The target is ribosome-binding factor A, a bacterial protein that helps the small ribosomal subunit mature, here from an unclassified Candidatus Omnitrophota organism. Its site combines a charged helical face with neighboring strands and loops that carry hydrophobic side chains.

Target sequence: MQGKRIERVATLVKHELGEALTKRLRDPRIGFVTVTEVKLSDDLKYAQVFYSVLGTDEEKQNTAKGLKKARGFLQHELAIALKLRLTPHLTFVLDSSLDQGMKIDRILKSIHEENTVEKQCLIP

Starting binder: SEPRRLIRENKRLMKKLMKLIKKSSGRIRSEFMDLYKMNDKHLDKLEKELDKVENDPKKAKERADIARQLKEAVYVLRVMIRDIKALQ

The two are predicted to dock like this:
């Protein structure tokens, strides 16, 4: 029961933060950021927000700076959206994409080499 | 080539995401449509960058960086597909 509630709240936090980052935050340092996972403490007081940035290393660095500055704004937006008595304190953690990327790469190679049905040409 | 294969995989995942977006409505549809457009713009940018360096033997580092970004985009698209399914 508690694990289901925490999971549901984490899903809602992820959704609302994604919308806030895309539509309401107006910081030019923030590039194409995606919230990939949210881990909540059992008491719902703390949230680790895992994110990925699509872009160059410079864009990733700028996004990290923007998120650090935007934490208070994002916590405020979250409190409004979820109508929680206590809004979790947000910590932003860059998703460890090197390990996950390498794992995905091996899977993609295997799938591409085995699956020849419905190839689509990327160049007309 | 590895970057071209990754571009094809990104486009395949984009089509899958679009099918799921079309089955959604309201704020969920609007939110994921915006994310789709951002992914499309990012992929287009990477494809254009690849065109500039694809056949230059001195630009192997640049091609590797493009491939890395394409792998990251595949991961992000898979996350988006997971999330839109969970929200429907």
């Amino acid at each position: 029961m508690q694990g289901k509630r925490i999971e549901r709240v984490a899903t809602l936090v992820k959704h609302e933060l994604g919308e806030a980052l895309t539509k309401r935050l107006r910081d030019p340092r923030i590039g194409f950021v995606t919230v990939t996972e949210v881990k909540l403490s059992d008491d719902l007081k703390y949230a680790q927000v895992f994110y990925s940035v699509l872009g160059t290393d410079e864009e990733k660095q700028n996004t990290a700076k923007g998120l650090k500055k935007a934490r208070g704004f994002l916590q405020h937006e979250l409190a409004i959206a979820l109508k929680l008595r206590l809004t979790p304190h947000l910590t932003f953690v860059l998703d460890s994409s090197l390990d996950q990327g390498m794992k995905i790469d091996r899977i993609l190679k295997s799938i591409h080499e085995e699956n020849t049905v419905e190839k689509q040409c990327l160049i007309p | 080539s590895e970057p071209r294969r990754l571009i094809r995989e990104n486009k395949r995942l984009m089509k899958k995401l679009m099918k799921l977006i079309k089955k959604s409505s309201g704020r969920i549809r609007s939110e994921f449509m915006d994310l789709y457009k951002m992914n499309d713009k990012h992929l287009d940018k990477l494809e254009k960058e690849l065109d500039k360096v694809e056949n230059d033997p001195k630009k192997a580092k640049e091609r590797a960086d493009i491939a890395r970004q394409l792998k990251e985009a595949v991961y992000v698209l898979r996350v988006m597909i997971r999330d839109i399914k969970a929200l429907q």

The binder is an 88-residue helical miniprotein that meets the site mainly through its second and third helices. Each design alters the incumbent, the best binder so far, and is compared with it. All structures and binding effects here are computed predictions, not experimental measurements.

## Design 1: positions 39 and 76

Asn39→Leu/Val76→Asn scores far below the incumbent, and no reliable binding pose emerges. Asn39 in helix 2 lies against target Phe32, and Val76 in helix 3 against target Thr34 and Leu54. Putting a polar amide into that hydrophobic contact is the likelier problem, though the replacements are not separated.

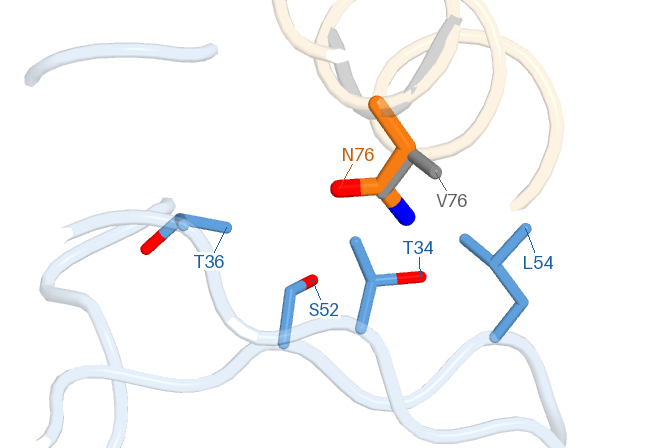
Val76→Asn overlaid on the earlier pose near target Thr34, Thr36, Ser52 and Leu54, with the old side chain gray, the new one orange and target residues blue. Each close-up shows one of several predicted models, with close polar atoms joined by dashes; a bond that most other predictions lack is treated as absent in the text.

## Design 2: positions 7 and 82

Ile7→Val/Arg82→Ile ranks lower. Position 7 in helix 1 makes no lasting target contact either way. Arg82 in helix 3 forms a salt bridge with target Glu37 and a hydrogen bond to the target's Thr36 backbone. Isoleucine can make neither, which probably explains the drop.

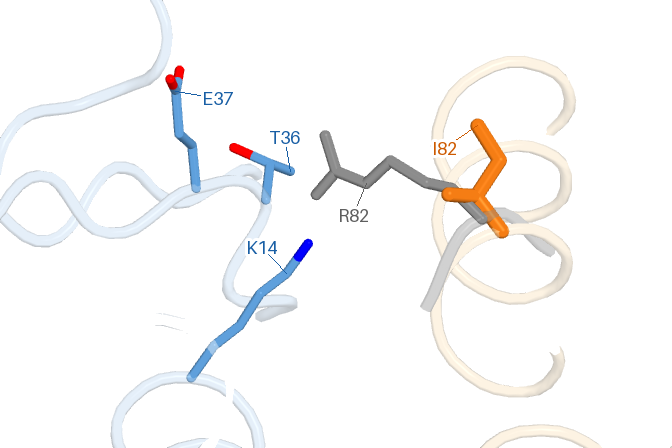
Arg82→Ile with target Lys14, Thr36 and Glu37.

## Design 3: positions 47 and 68

Glu47→Tyr/Arg68→Trp is far inferior by the score, leaving the pose uncertain. Glu47 in helix 2 has no steady target partner, while Arg68 in helix 3 pairs with target Asp57, close to Lys60. A bulky indole may fit poorly among these charges, but either replacement could be responsible.

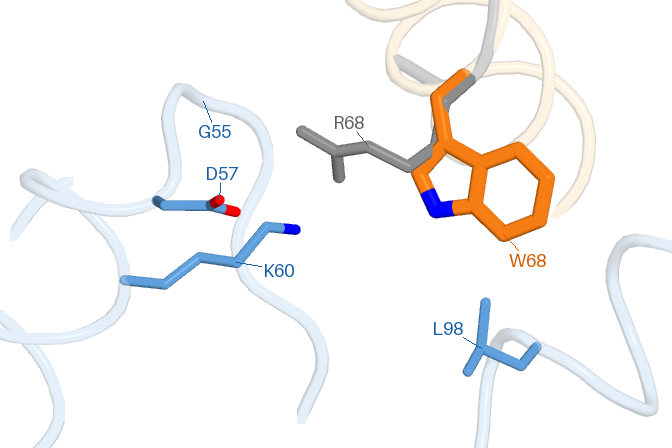
Arg68→Trp overlaid on the earlier pose near target Gly55, Asp57, Lys60 and Leu98.

## Design 4: positions 6 and 8

Leu6→Tyr/Arg8→Leu, both in helix 1, gives lower predicted affinity. Tyr6 rests on target Leu108, which leucine only grazed, and position 8 still has no steady contact. Binder Ser30 loses its hydrogen bond to target Lys23, but the local contacts do not explain the decline.

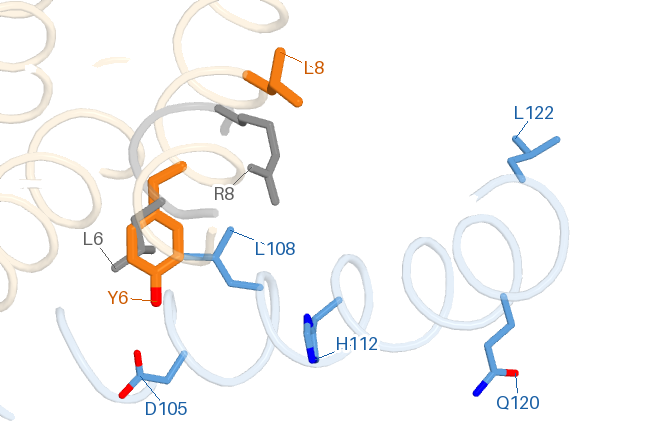
Leu6→Tyr/Arg8→Leu with target Asp105, Leu108, His112, Gln120 and Leu122.

## Design 5: positions 7 and 74

Ile7→Trp/Val74→Lys scores below the incumbent. Neither position, in helices 1 and 3, holds onto the target before or after, yet binder Ser30 again loses target Lys23. The replacements may disturb the binder's own packing.

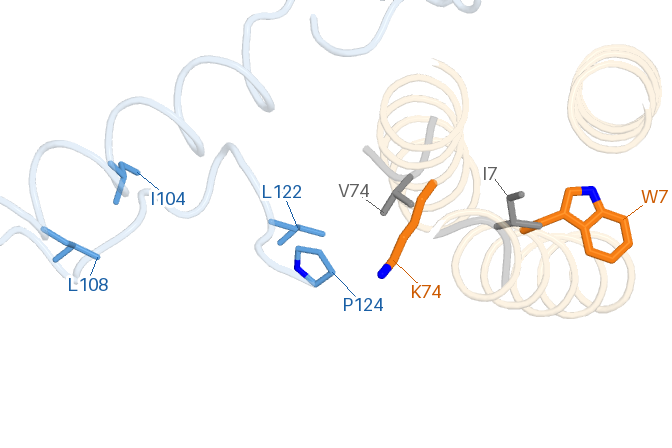
Ile7→Trp/Val74→Lys with target Ile104, Leu108, Leu122 and Pro124.

## Design 6: position 72

Glu72→Gln is computed to be strongly unfavorable, and the model finds no dependable pose. Glu72 in helix 3 forms a salt bridge with target Lys60. Glutamine keeps nearly the same shape, so the negative charge appears to be what matters.

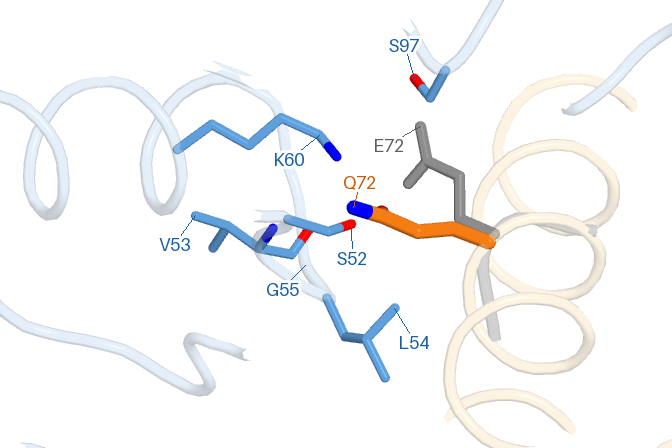
Glu72→Gln overlaid on the earlier pose near target Leu54, Gly55, Lys60 and Ser97.

## Design 7: positions 38 and 75

Met38→Leu/Tyr75→Leu ranks far lower, with no well-defined pose. Met38 in helix 2 contacts target Phe32, while Tyr75 in helix 3 leans on target Asp95 and hydrogen-bonds to it. Leucine lacks both tyrosine's hydroxyl and methionine's flexibility, and either loss could matter.

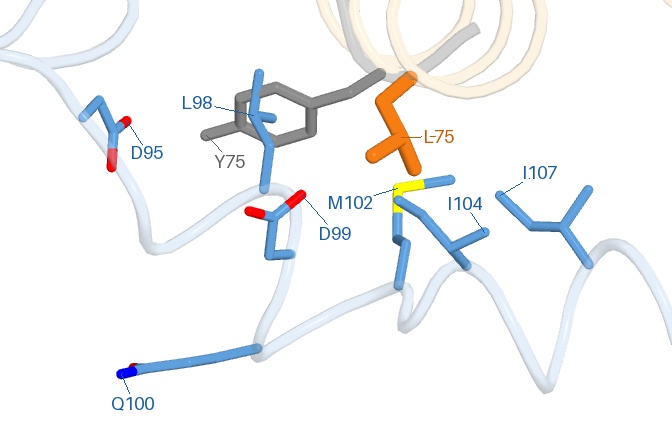
Tyr75→Leu with target Asp95, Leu98, Met102 and Ile107.

## Design 8: positions 31 and 38

Glu31→Met/Met38→Arg, both in helix 2, is inferior by the score. Glu31 hydrogen-bonds to target His15 and presses against the like-charged Glu19, whereas methionine only skims them. Arg38 keeps target Phe32 and adds a hydrogen bond to the target's Gly31 backbone. That gain may not offset losses elsewhere: binder Arg27 parts from target Glu19, and binder Met80 from Phe32.

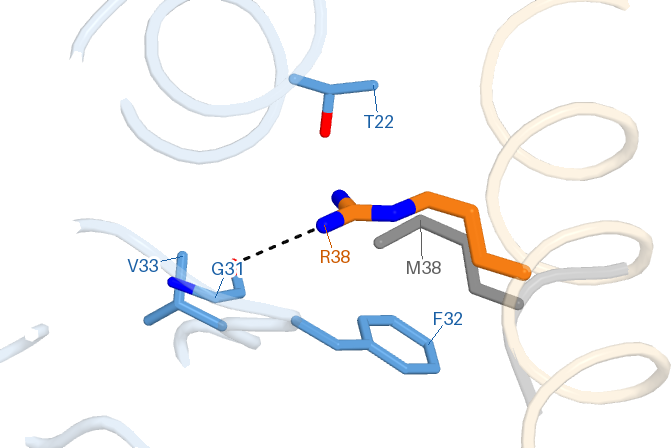
Met38→Arg with target Thr22, Gly31, Phe32 and Val33.

## Design 9: position 68

Arg68→Gln scores about level with the incumbent, which stays. Glutamine gives up the salt bridge to target Asp57 but also removes a positive charge near target Lys60, and the effects may cancel. Losing that bridge alone is therefore unlikely to explain design 3.

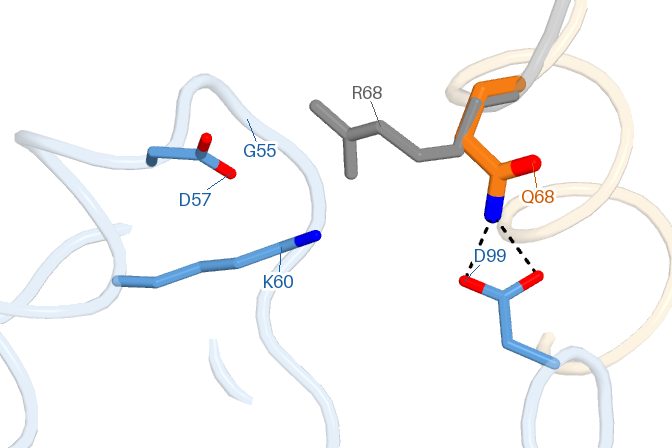
Arg68→Gln with target Gly55, Asp57, Lys60 and Asp99.

## Design 10: position 83

With Asp83→Arg, predicted affinity is much lower and the pose becomes unreliable. Asp83, late in helix 3, forms a salt bridge with target Lys14. Reversing the charge presumably turns attraction into repulsion, especially with binder Arg82 already nearby.

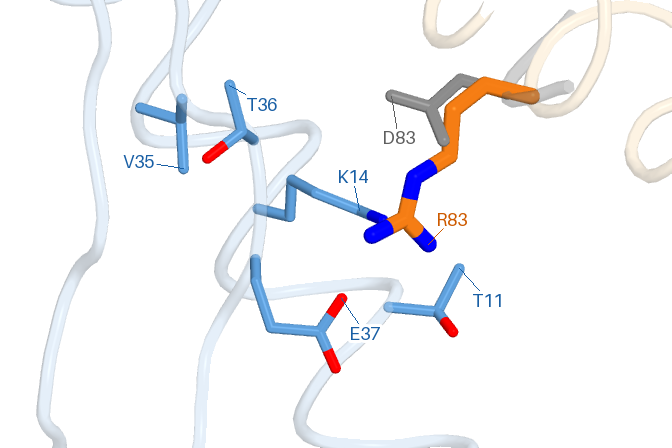
Asp83→Arg overlaid on the earlier pose near target Thr11, Lys14, Thr36 and Glu37.

## Design 11: positions 35 and 39

Leu35→Arg/Asn39→Met scores above the incumbent and takes its place. In helix 2, Met39 keeps asparagine's contact with target Phe32 and also reaches Leu54. Arg35 brushes target Thr22 and Phe32, as leucine did, and now Gly18 and Glu19 too. Elsewhere, binder Glu31 gains a hydrogen bond to the Glu19 backbone, while binder Gln69 and Ala73 leave target Gly55 and Leu54. Methionine's longer, nonpolar chain plausibly suits this patch, but the credit belongs to the pair.

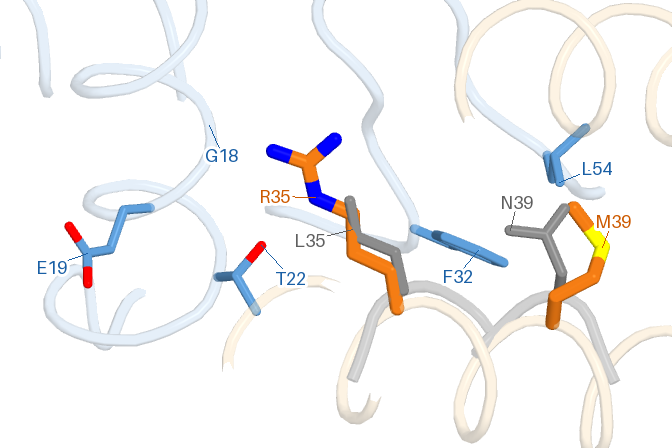
Leu35→Arg/Asn39→Met with target Gly18, Glu19, Thr22, Phe32 and Leu54.

## Design 12: position 27

Arg27→Pro ranks about the same and is not kept. Arg27 forms salt bridges with target Glu16 and Glu19, while proline merely grazes Glu19. These bridges seem to add little net benefit, or proline's fit near the start of helix 2 may compensate.

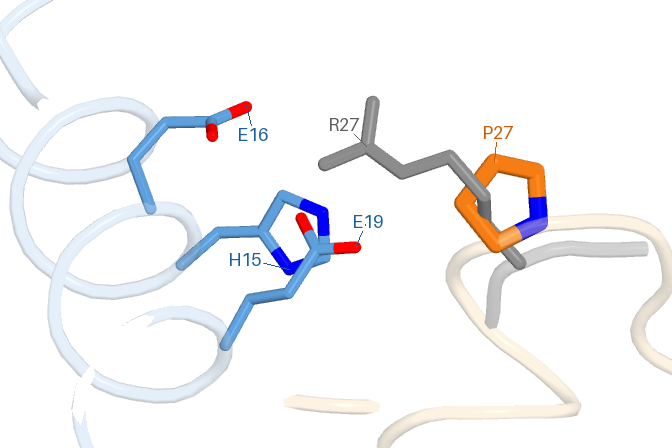
Arg27→Pro with target His15, Glu16 and Glu19.

## Design 13: positions 38 and 72

Met38→Phe/Glu72→Tyr scores far below the incumbent. Phe38 retains target Phe32, although binder His42 loses it. Tyr72 lies against target Leu98 and hydrogen-bonds to Asp99, but gives up the salt bridge to Lys60. Design 6 makes that lost charge the leading suspect, without clearing Phe38.

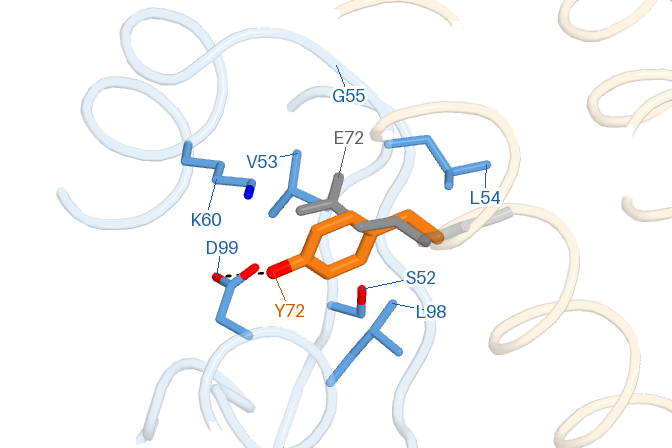
Glu72→Tyr with target Leu54, Lys60, Leu98 and Asp99.

## Design 14: position 31

Glu31→Tyr is superior by the score and becomes the incumbent. Glutamate's hydrogen bonds to target His15 and the Glu19 backbone go, but so does its like-charge conflict with Glu19. The ring lies along target His15, Gly18, Glu19 and Thr22. Binder Arg35 now settles against target Phe32 and hydrogen-bonds to Thr22 and the Val33 backbone, though binder Arg78 and Met80 lose target Ile107 and Phe32. Charge relief and a closer fit on the target helix probably both help.

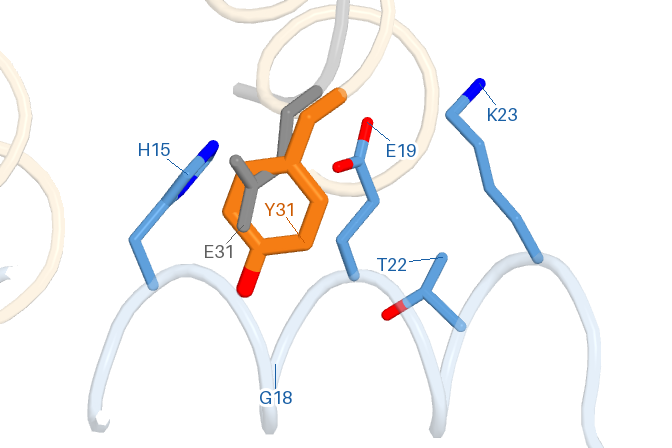
Glu31→Tyr with target His15, Gly18, Glu19, Thr22 and Lys23.

## Design 15: positions 18 and 77

Met18→Leu/Leu77→Asn leaves predicted affinity essentially unchanged and is not adopted. Neither position, in helices 1 and 3, engages the target steadily before or after. Binder Tyr75 slips off target Ile123 without evident cost.

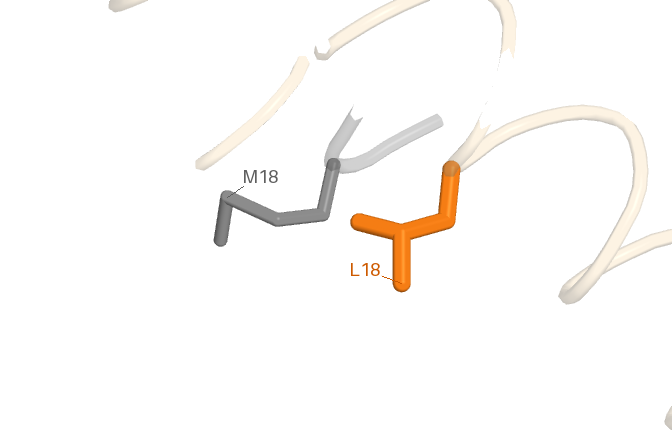
Met18→Leu, with no target residue near enough to draw.

## Design 16: position 31

Tyr31→Gln is roughly equal by the score, so tyrosine stays. Glutamine hydrogen-bonds to target His15 and Glu19 and lies against Gly18 and Glu19. Binder Arg35 loses the contacts gained in design 14, while binder Met80 regains target Phe32. The ring thus seems optional, and the common benefit may be a neutral side chain that fits closely. Met31 in design 8 was neutral too, but made only light contact and came with another replacement.

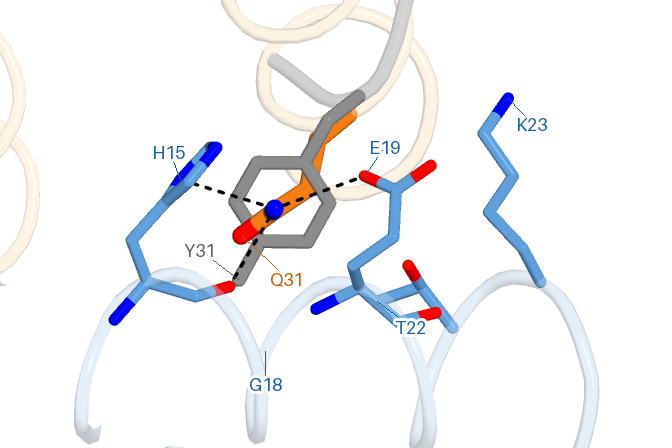
Tyr31→Gln with target His15, Gly18, Glu19, Thr22 and Lys23.

## Design 17: position 79

Val79→Gln is computed to be unfavorable. Valine in helix 3 sits against target Thr36, whereas glutamine makes only glancing contact with it and Lys14. Binder Arg82 also loses its hydrogen bond to the Thr36 backbone, although binder Arg68 gains target Met102. A compact, nonpolar side chain apparently seats the helix better on this strand.

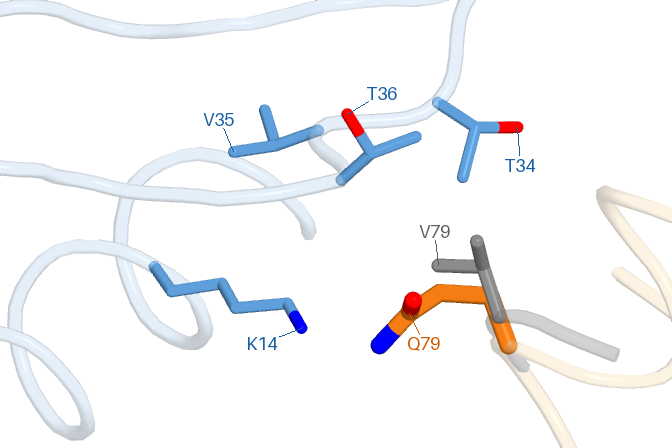
Val79→Gln with target Lys14, Thr34, Val35 and Thr36.

## What this target wants

The best design is design 14, carrying Glu31→Tyr/Leu35→Arg/Asn39→Met. It ranks far higher than the start, and its interface is predicted with confidence.

Final binder: SEPRRLIRENKRLMKKLMKLIKKSSGRIRSYFMDRYKMMDKHLDKLEKELDKVENDPKKAKERADIARQLKEAVYVLRVMIRDIKALQ

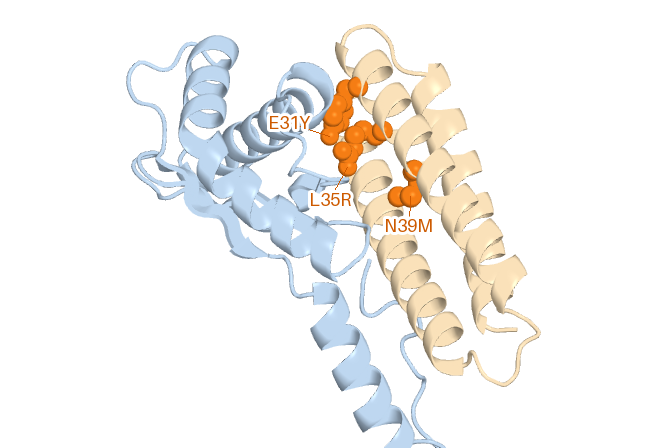
The final complex, with the target pale blue, the binder pale orange and side chains that differ from the start as orange spheres.

The predictions favor acidic side chains at binder positions 72 and 83, facing target Lys60 and Lys14. Between them, valines at 76 and 79 cover target Thr34, Leu54 and Thr36. Tyr75 against target Asp95 and Arg82 at the Thr36 backbone look worth keeping, although they, like Val76, were only changed alongside other residues.

On helix 2, the model prefers a neutral residue capable of hydrogen bonding at 31, with tyrosine and glutamine about equal. It also favors the pairing of Arg35, which reaches target Thr22, Thr34 and the Val33 backbone, with Met39, which joins binder Met38 and His42 around target Phe32. The salt bridges of binder Arg27 and Arg68 appear dispensable.

The predictions argue against neutralizing position 72, reversing the charge at 83, placing polar amides at the valine contacts, or keeping an acid at 31 beside target Glu19. None of the designs that alter helix 1 brings a predicted gain.